Notes on a nanobody against a DUF4258 domain-containing protein

The target was a DUF4258 domain-containing protein from Gemmatimonadota; the sequence used may be only one domain of it. The binder was a nanobody of 118 residues. Both chains were numbered sequentially, so the numbers do not follow an antibody scheme. The structures and the outcomes alike were computed, not measured in an assay, and whether any of these designs really binds is unknown.

Target sequence: MGFSEAKRVVVAALRKGNFEHEARETLAEKNLLAVGDVDASEVAGLVLKTRSEDYGESPHHWDQSVVVHTFTPTVREERWYIKVYFVETDGEDRKAMFISVHRAGD

Starting binder sequence: QVQLVESGGGLVQAGGSLRLSCAASRSTVRFIQWGWYRQAPGKQRELVADILGSSMTDYADSVKGRFTIARDNAKNTAYLQMNSLKPEDTAVYYCNATPYDDSGTELWGQGTQVTVSS

Structure prediction before any mutation:
């Protein structure tokens, strides 16, 4: 999927509210979006500020056929980690599944 | 295409206040980010204040405690309240904004002059 397309799909999913969160024991420390410490528009802004050199793709730990998209922008001198993958739903829009939304050291 | 129009600039004495406004030309476009920048003659444009999403704000150190950024989504407008103005705040102030349209392309206004006399 490449950087430009991944950015477009994540931002569209956030704008439409078409996203969920991976279940984790440490959700409050690792996913600030899930616990409401940042909102969807803030996460979309962080993704949009990500440079192509701060984007990566990796296989998902639990299912290596699933691509995890990682955005690591630096905003206000803080590095962010945003990890997300996509699942198909009943429509053509893909749901975004957030694994991580946190600052460095979180 | 959406255009940003700044207003509220002018001449003010040191210690005074001004409120800048930046209005978007189309009411149906949503923005995820608004920002205010300034440029004094012979200097680089610098960030003054930024708001990302609903509440993630940032300020230049030189304006913290004196300036406040706000947004009004119903009016598609951003504001910069500038208090305790100093002569060193004299600059052209530009607003920018990032539409919620997947592209990440920032829009810029044409600027409004703020002049603070001593």
């Amino acid at each position: 999927m490449g950087f430009s397309e991944a950015k477009r799909v994540v931002v569209a999913a956030l704008r439409k509210g078409n996203f969920e969160h991976e279940a984790r024991e440490t959700l409050a420390e690792k996913n600030l979006l899930a616990v409401g410490d940042v909102d969807a528009s803030e996460v979309a802004g962080l993704v949009l500020k990500t440079r192509s050199e701060d984007y990566g793709e990796s296989p998902h730990h639990w299912d290596q056929s699933v691509v995890v998209h990682t955005f690591t922008p630096t905003v206000r001198e803080e590095r962010w980690y945003i990890k997300v993958y996509f699942v198909e739903t009943d429509g053509e829009d893909r749901k975004a599944m957030f694994i991580s939304v946190h600052r460095a050291g979180d | 295409q959406v255009q940003l129009v700044e207003s509220g600039g002018g001449l003010v004495q040191a210690g005074g206040s001004l409120r800048l406004s930046c209005a978007a030309s189309r009411s149906t476009v949503r923005f995820i980010q608004w920002g205010w920048y300034r440029q004094a003659p012979g200097k680089q444009r610098e960030l003054v204040a930024d708001i990302l999403g609903s509440s993630m704000t940032d300020y230049a150190d030189s304006v913290k405690g004196r300036f406040t950024i706000a947004r009004d989504n119903a009016k598609n407008t951003a504001y910069l309240q500038m208090n305790s103005l100093k002569p060193e705040d004299t600059a052209v102030y530009y607003c920018n904004a990032t539409p919620y349209d997947d592209s990440g392309t920032e829009l810029w206004g044409q600027g409004t002059q703020v002049t603070v006399s001593s």

The starting design was modelled against a mostly helical face of the target, with a small greasy area (Val11, Ala44, Leu46, Leu48) ringed by charge: basic Arg8, Arg15, Lys49 and Arg76, and acidic Asp39 and Glu42. From the binder's first loop, Ile32 rested on Ala44 and Leu48. In the second loop, Asp50 formed a salt bridge with Arg76, Leu52 lay over Gly45, Leu46 and Lys49, Ser54 and Ser55 hydrogen-bonded to Asp39 and Glu42, and Met56 and Asp58 sat by Arg76. In the third loop, Tyr100 nestled among Val11, Arg15, Ser41 and Ala44, while Asp102 paired with Arg15 beside Arg8. Each variant below was compared with the working design, meaning the best one so far.

The first variant carried Met56Asn. Met56, in the second loop, lay against target Glu42, Arg76 and Trp80, and its backbone hydrogen-bonded to Glu42 and Arg76. The sequence containing Met56Asn was predicted to bind the target more loosely, and the working design stayed as it was. No reliable placement emerged for Asn56; losing a greasy side chain beside Trp80 may have cost something in this setting.

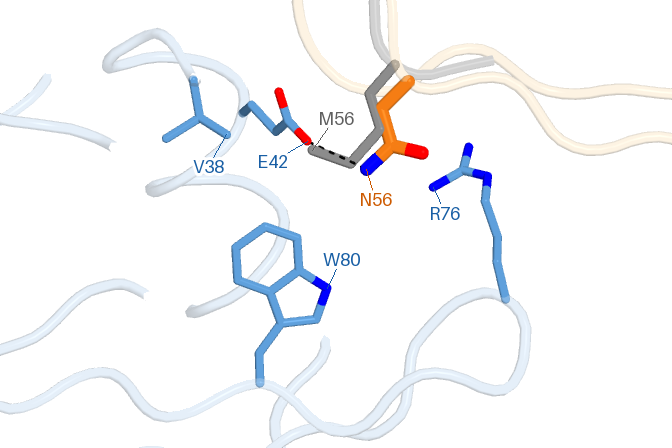
Close-up of Met56Asn with target Val38, Glu42, Arg76 and Trp80; the old side chain is gray, the new one orange and the target's residues blue. Throughout, dashed lines are the polar contacts of just the one model drawn; only those that persist from model to model count as bonds in the text.

The next variant combined Asp50Glu with Thr98Ile. Asp50 held the salt bridge with target Arg76; Thr98, in the third loop, only grazed Leu48. Binding was evaluated for the pair, which by prediction neither helped nor hurt, so it was not carried forward. Glu50 lost the salt bridge and made only slight contact with Lys49, and Ile98 still just grazed Leu48. Binder Gln33 gained a hydrogen bond to Lys49, which may have offset the loss.

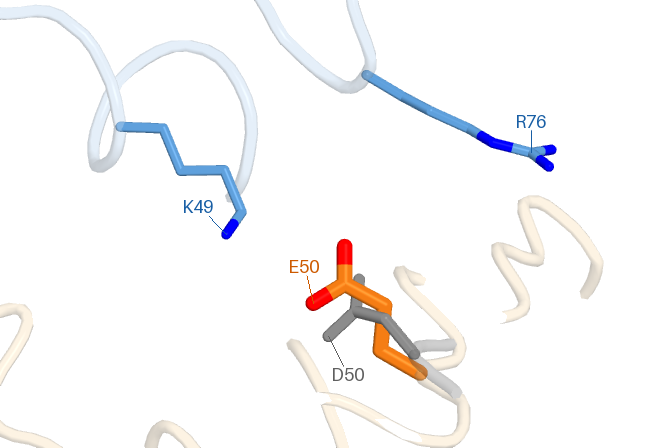
Close-up of Asp50Glu with target Lys49 and Arg76.

Gly53Leu and Gly104Ala were then made together. Gly53 lightly touched target Asp39, Ser41 and Glu42 from the second loop, and Gly104 brushed Leu48 from the third. With both installed, the nanobody was predicted to prove an inferior binder, and it was dropped. The model settled on no dependable contacts for either residue. Leucine is much bulkier than glycine and may have crowded the site, though the pair cannot be separated.

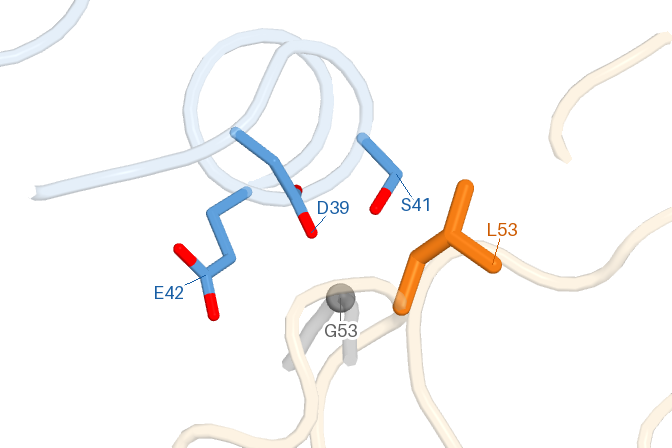
Close-up of Gly53Leu, laid onto the earlier design's pose, with target Asp39, Ser41 and Glu42.

Another pair was Ile32Leu with Ser55Tyr. Ile32 covered target Ala44 and Leu48, while Ser55 hydrogen-bonded to Glu42 through both its backbone and its side chain. The binder with these mutations was expected to bind the target less avidly than the working design, which was kept. Neither new side chain was placed with confidence. Tyrosine is far larger than serine, so crowding near Glu42 is one possible reason.

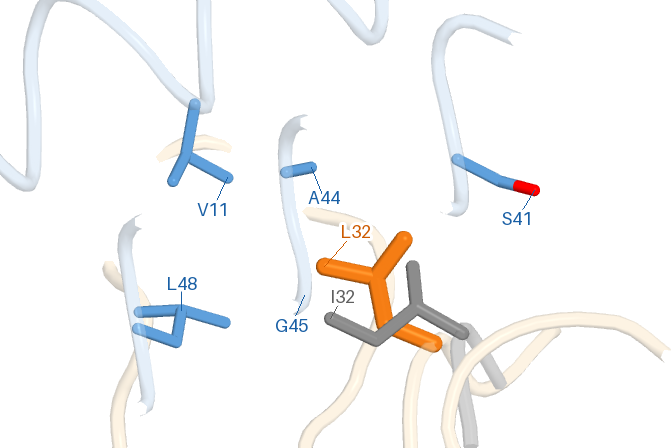
Close-up of Ile32Leu with target Val11, Ser41, Ala44, Gly45 and Leu48.

Gln33Glu was tested alone. Gln33, in the first loop, had no steady contact with the target. With this mutation made, binding was predicted to be better, and the variant became the working design. Glu33 formed salt bridges with target Lys49 and Arg76, and the side chain of Tyr100 gained a hydrogen bond to the backbone of Arg15, although Ile32 lost its contact with Leu48. A negative charge between two basic residues plausibly explains the gain.

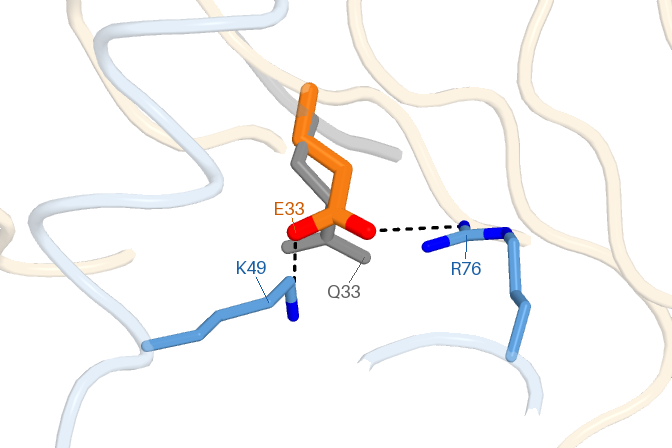
Close-up of Gln33Glu with target Lys49 and Arg76.

On that background came Gly53Ala with Asp58Gly. Gly53 made its light contacts with target Asp39, Ser41 and Glu42, and Asp58 lay against Arg76. The sequence containing both mutations was predicted to bind the target far more loosely, and it was rejected. No trustworthy contacts were returned for either position. Removing the acidic side chain beside Arg76 is a likely contributor, but the pair leaves the shares unknown.

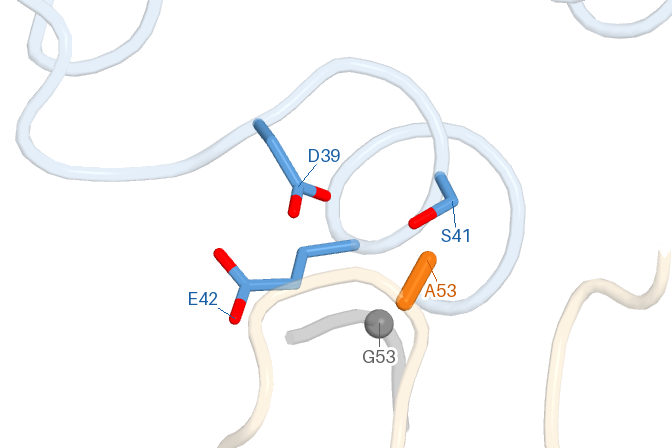
Close-up of Gly53Ala, laid onto the earlier design's pose, with target Asp39, Ser41 and Glu42.

Tyr100Leu addressed the centre of the third loop. Tyr100 was surrounded by target Val11, Leu14, Arg15, Ser41 and Ala44, and hydrogen-bonded to the backbone of Leu14, Arg15 and Ala40. Binding was evaluated for this mutation, which in the prediction hurt it badly; the working design was unchanged. Leu100 had no clear resting place. Leucine is greasy but lacks the broad aromatic ring, which probably filled this pocket better.

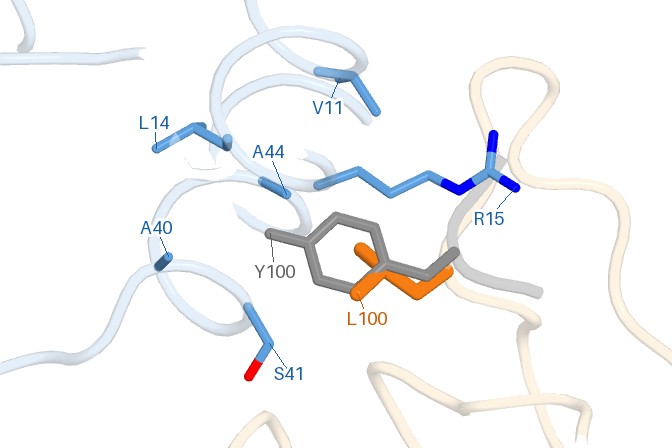
Close-up of Tyr100Leu with target Val11, Leu14, Arg15, Ala40, Ser41 and Ala44.

Met56Asp and Asp58Trp were paired next. Met56 lay on target Glu42 and Trp80, with a backbone hydrogen bond to Arg76, and Asp58 rested against Arg76. With both installed, the nanobody was predicted to prove a far inferior binder, and it was discarded. The contacts of the new residues could not be read. One mutation put a negative charge near Glu42 and the other took one away from Arg76, so charge likely worked against the pair.

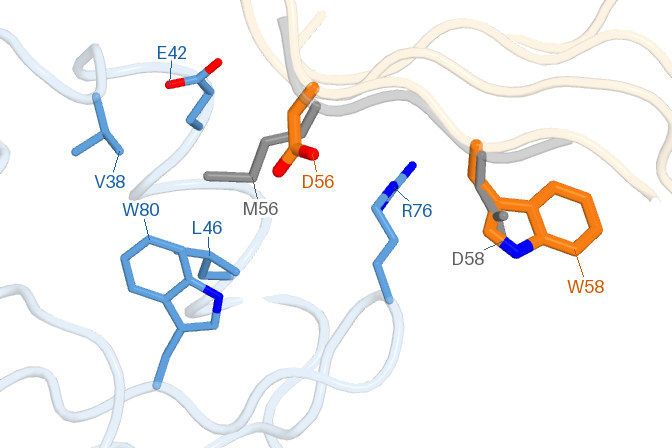
Close-up of Met56Asp and Asp58Trp, laid onto the earlier design's pose, with target Val38, Glu42, Leu46, Arg76 and Trp80.

Ser54Leu was then joined to Met56Asn. Ser54 hydrogen-bonded to target Asp39 and Glu42, and Met56 still touched Glu42, Trp80 and Arg76. The binder with both mutations was expected to bind the target more avidly than the working design, and it took that place. Leu54 lay against Asp39 and kept a backbone hydrogen bond to it; Asn56 hydrogen-bonded to Glu42 and kept its backbone bond to Arg76. Ser55 lost its bonds to Glu42, and binder Arg30 came close to Arg15, a like charge. Asn56 had fared worse by itself in the starting design, so its value appears to depend on its surroundings.

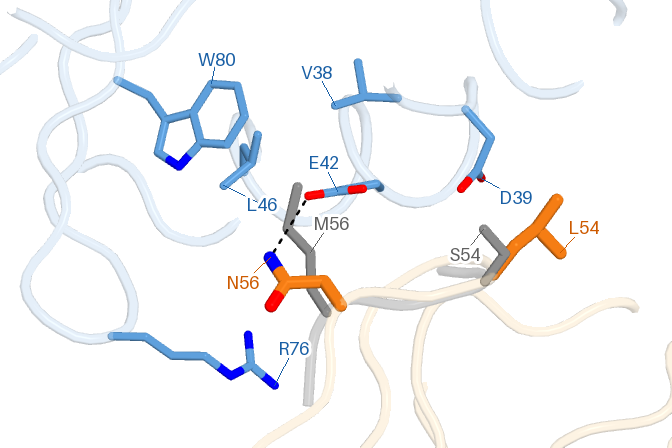
Close-up of Met56Asn and Ser54Leu with target Val38, Asp39, Glu42, Leu46, Arg76 and Trp80.

Asp102Pro was a single change in the third loop, where Asp102 now lay against target Arg8. With it made, binding was predicted to be much poorer, and the mutation was not kept. Pro102 had no confident position. Proline carries no charge to set against Arg8, which may account for part of the loss.

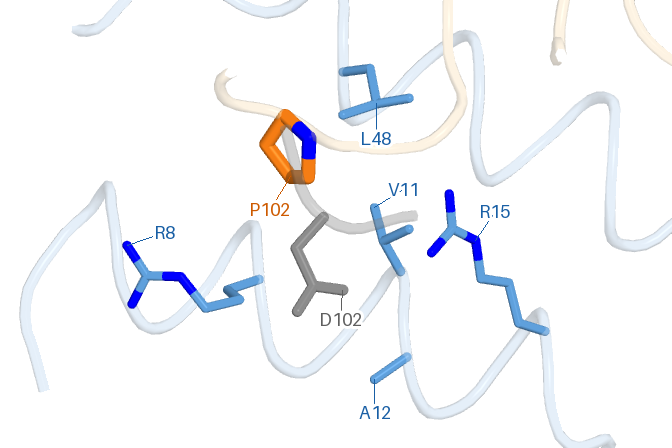
Close-up of Asp102Pro with target Arg8, Val11, Ala12, Arg15 and Leu48.

Glu33Leu and Leu54Val went in together. Glu33 held the salt bridges with target Lys49 and Arg76, and Leu54 lay on Asp39. The sequence containing both was predicted to bind the target far more loosely, so the working design stood. No firm contacts were seen for either new residue. Leucine cannot form the salt bridges of Glu33, a probable reason for much of the drop.

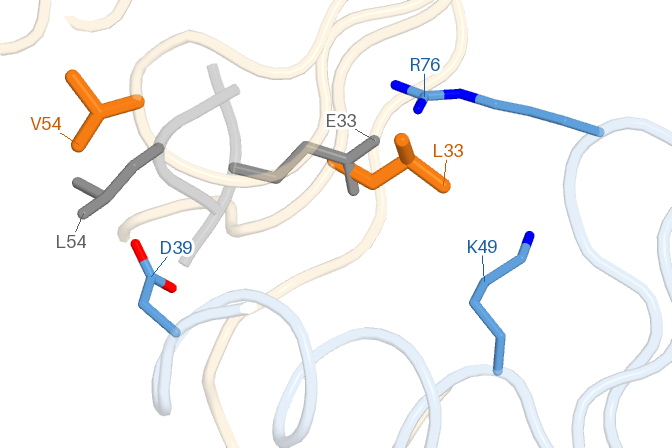
Close-up of Glu33Leu and Leu54Val with target Asp39, Lys49 and Arg76.

Leu54Ala was combined with Ser55Glu. Leu54 covered target Asp39, and Ser55 by now touched that residue only slightly. Binding was evaluated for the pair, which was predicted to hurt it severely, and neither mutation was retained. The new side chains could not be placed. Alanine offers less surface, and Glu55 brings a negative charge towards acidic Asp39; either could have contributed.

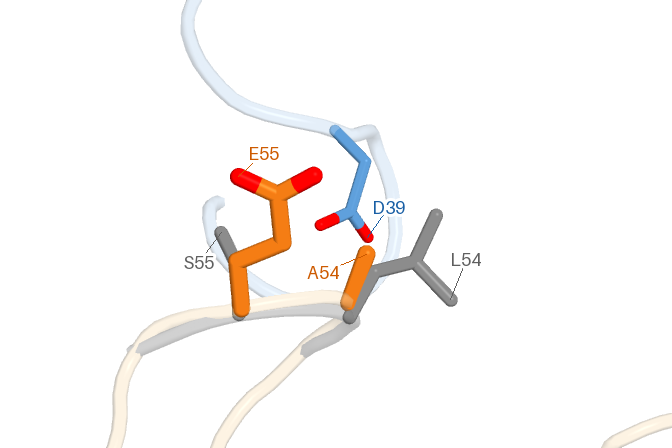
Close-up of Leu54Ala and Ser55Glu, laid onto the earlier design's pose, with target Asp39.

Asp50Ser and Leu54Asp formed another pair. Asp50 held its salt bridge with target Arg76, and Leu54 its place on Asp39. With both installed, the nanobody was predicted to prove a far inferior binder, and it was set aside. The model gave no usable contacts for the two. Serine gives up the charge facing Arg76, while Asp54 places like charge near Asp39.

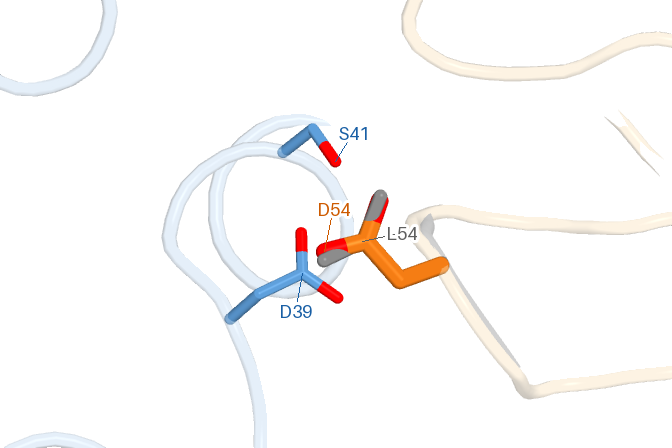
Close-up of Leu54Asp, laid onto the earlier design's pose, with target Asp39 and Ser41.

Leu54Gln came with Asn56Leu. Leu54 lay on target Asp39, and Asn56 hydrogen-bonded to Glu42. The binder with both was expected to bind the target far less avidly than the working design, which remained. Gln54 kept only a backbone hydrogen bond, now to Glu42; Leu56 touched Glu42 and kept the backbone bond to Arg76. Leu52 reached Leu46, Ser55 regained its bonds to Glu42, and Arg30 moved away from Arg15. These contacts do not explain so large a loss.

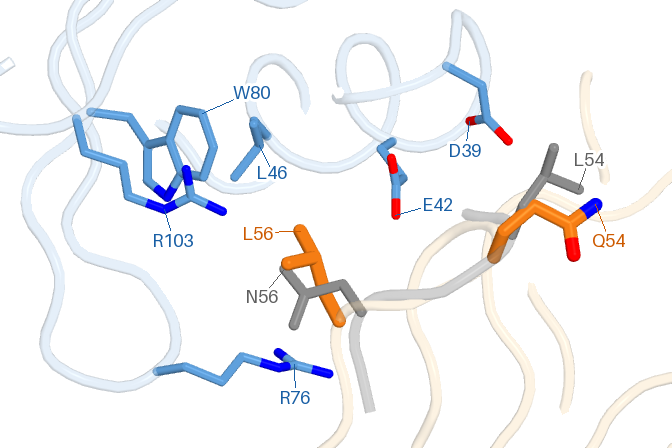
Close-up of Asn56Leu and Leu54Gln with target Asp39, Glu42, Leu46, Arg76, Trp80 and Arg103.

The pair Asn56Gly and Asp102Gln followed. Asn56 bonded to target Glu42 and Arg76, and Asp102 lay against Arg8. With these mutations made, binding was predicted to be much poorer, and they were abandoned. Neither residue was positioned reliably. Glycine has no side chain to reach Glu42, and glutamine has no charge for Arg8; the two effects cannot be told apart.

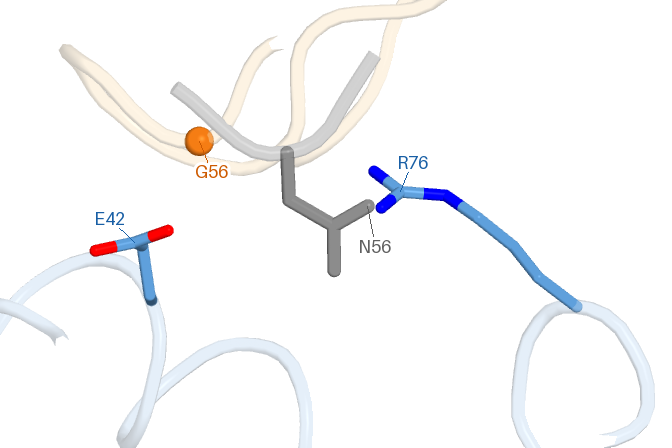
Close-up of Asn56Gly with target Glu42 and Arg76.

Leu54Arg was tried by itself, replacing the leucine that lay on target Asp39. The sequence containing it was predicted to bind the target more loosely, so Leu54 stayed. Arg54 kept the backbone hydrogen bond to Asp39, its side chain bonded to the backbone of Gly36, and Arg30 no longer crowded Arg15. The listed contacts look reasonable and do not account for the drop.

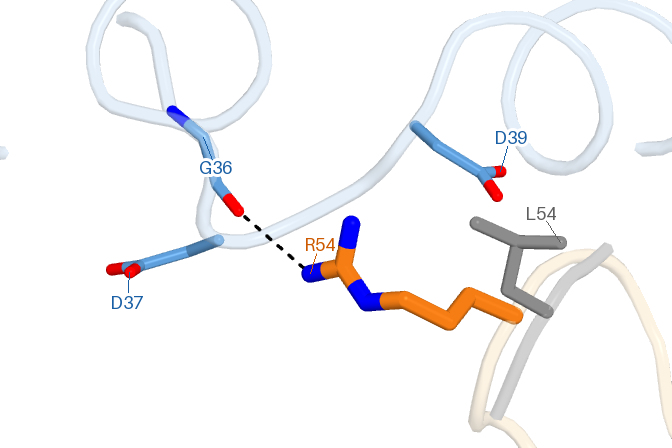
Close-up of Leu54Arg with target Gly36, Asp37 and Asp39.

Leu54Val returned, this time with Asp102Glu. Leu54 lay on target Asp39, and Asp102 on Arg8. Binding was evaluated for the pair, which was predicted to hurt it, and the working design was kept. Val54 preserved the contacts of Leu54, while Glu102 touched Arg8 and Ala12 and formed a salt bridge with Arg15. On contacts alone this looked no weaker, so the result is unexplained.

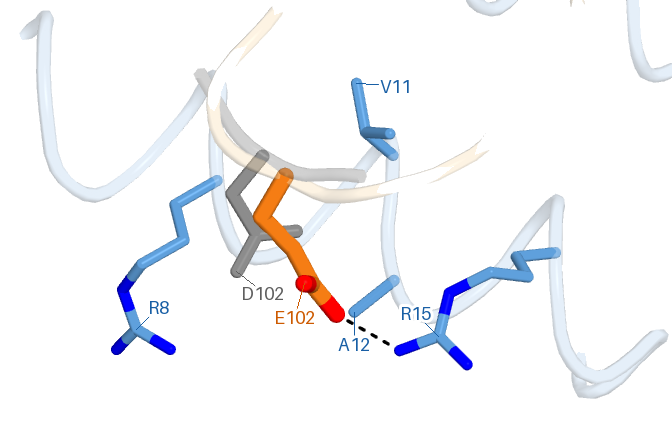
Close-up of Asp102Glu with target Arg8, Val11, Ala12 and Arg15.

Tyr100Phe was a single mutation. Tyr100 sat among target Val11, Leu14, Arg15, Ser41 and Ala44, with its side chain bonded to the backbone of Ala40 and its own backbone to Arg15. With Phe100 installed, the nanobody was predicted to prove an equivalent binder, and the working design did not change. Phe100 filled the same pocket and touched Ala40 as well, but both hydrogen bonds were gone, and Arg30 no longer sat close to Arg15. The ring seems to matter more here than the hydroxyl.

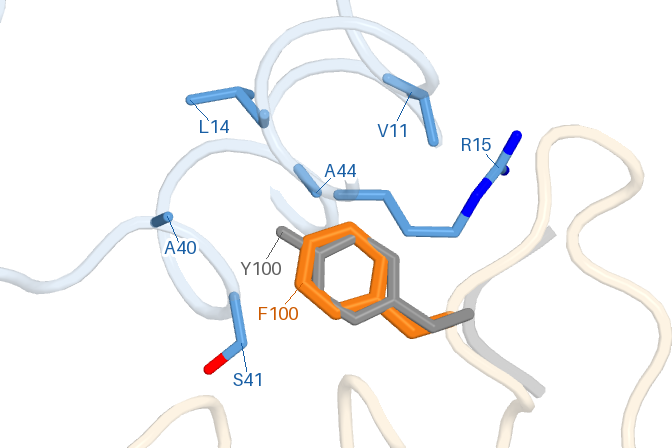
Close-up of Tyr100Phe with target Val11, Leu14, Arg15, Ala40, Ser41 and Ala44.

Tyr100Phe was also made together with Arg30Gln. Arg30, in the first loop, lay along target Arg15 and hydrogen-bonded to its backbone, despite the like charge; Tyr100 had the contacts just described. The binder with both mutations was expected to bind the target more avidly than the working design, and it replaced it. Gln30 made no steady contact, and Phe100 again filled the pocket. Since Phe100 alone changed little, the gain points to Gln30 or to the combination, perhaps through relief of repulsion at Arg15.

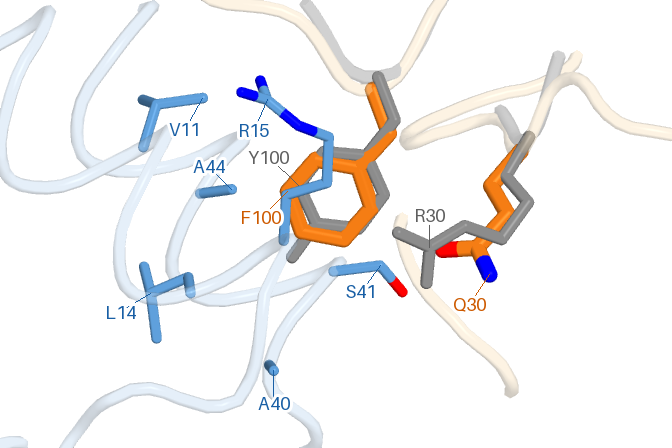
Close-up of Tyr100Phe and Arg30Gln with target Val11, Leu14, Arg15, Ala40, Ser41 and Ala44.

That last variant was the best overall, predicted to bind far better than the starting design. It carried Arg30Gln, Gln33Glu, Ser54Leu, Met56Asn and Tyr100Phe.

Final binder sequence: QVQLVESGGGLVQAGGSLRLSCAASRSTVQFIEWGWYRQAPGKQRELVADILGLSNTDYADSVKGRFTIARDNAKNTAYLQMNSLKPEDTAVYYCNATPFDDSGTELWGQGTQVTVSS

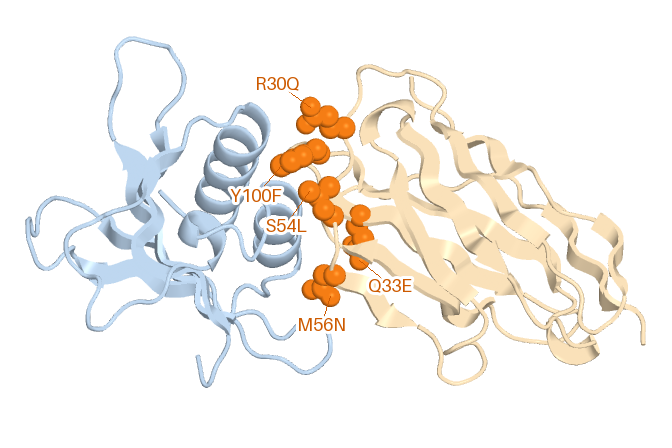
The whole final complex, with the target pale blue, the binder pale orange, and the side chains that differ from the start shown as orange spheres.

Taken together, the predictions favor a binder that sets acids against the target's basic rim and an aromatic ring in its greasy pocket. Position 100 wants that ring: phenylalanine and tyrosine ranked alike, and leucine fell far behind. Position 33 wants glutamate, facing Lys49 and Arg76. Position 50 wants an acid near Arg76; glutamate held level, though alongside another mutation, and serine was part of a much weaker pair. Aspartate is the safest choice at 58, also by Arg76, and at 102, by Arg8, where proline alone was costly and even glutamate came in a weaker pair. Position 54 favors leucine against Asp39: arginine alone was worse, and valine, alanine, aspartate and glutamine appeared only in losing pairs. Asparagine at 56 suits Glu42 and Arg76 when Leu54 and Glu33 are present, but not in the starting design. Ile32 and Leu52 supply greasy contact, although Leu52 was never varied and Ile32 only within a pair. The things to avoid are positive charge beside Arg15, added negative charge near Asp39 and Glu42, and probably any side chain at Gly53, with the caution that much of this evidence comes from paired mutations.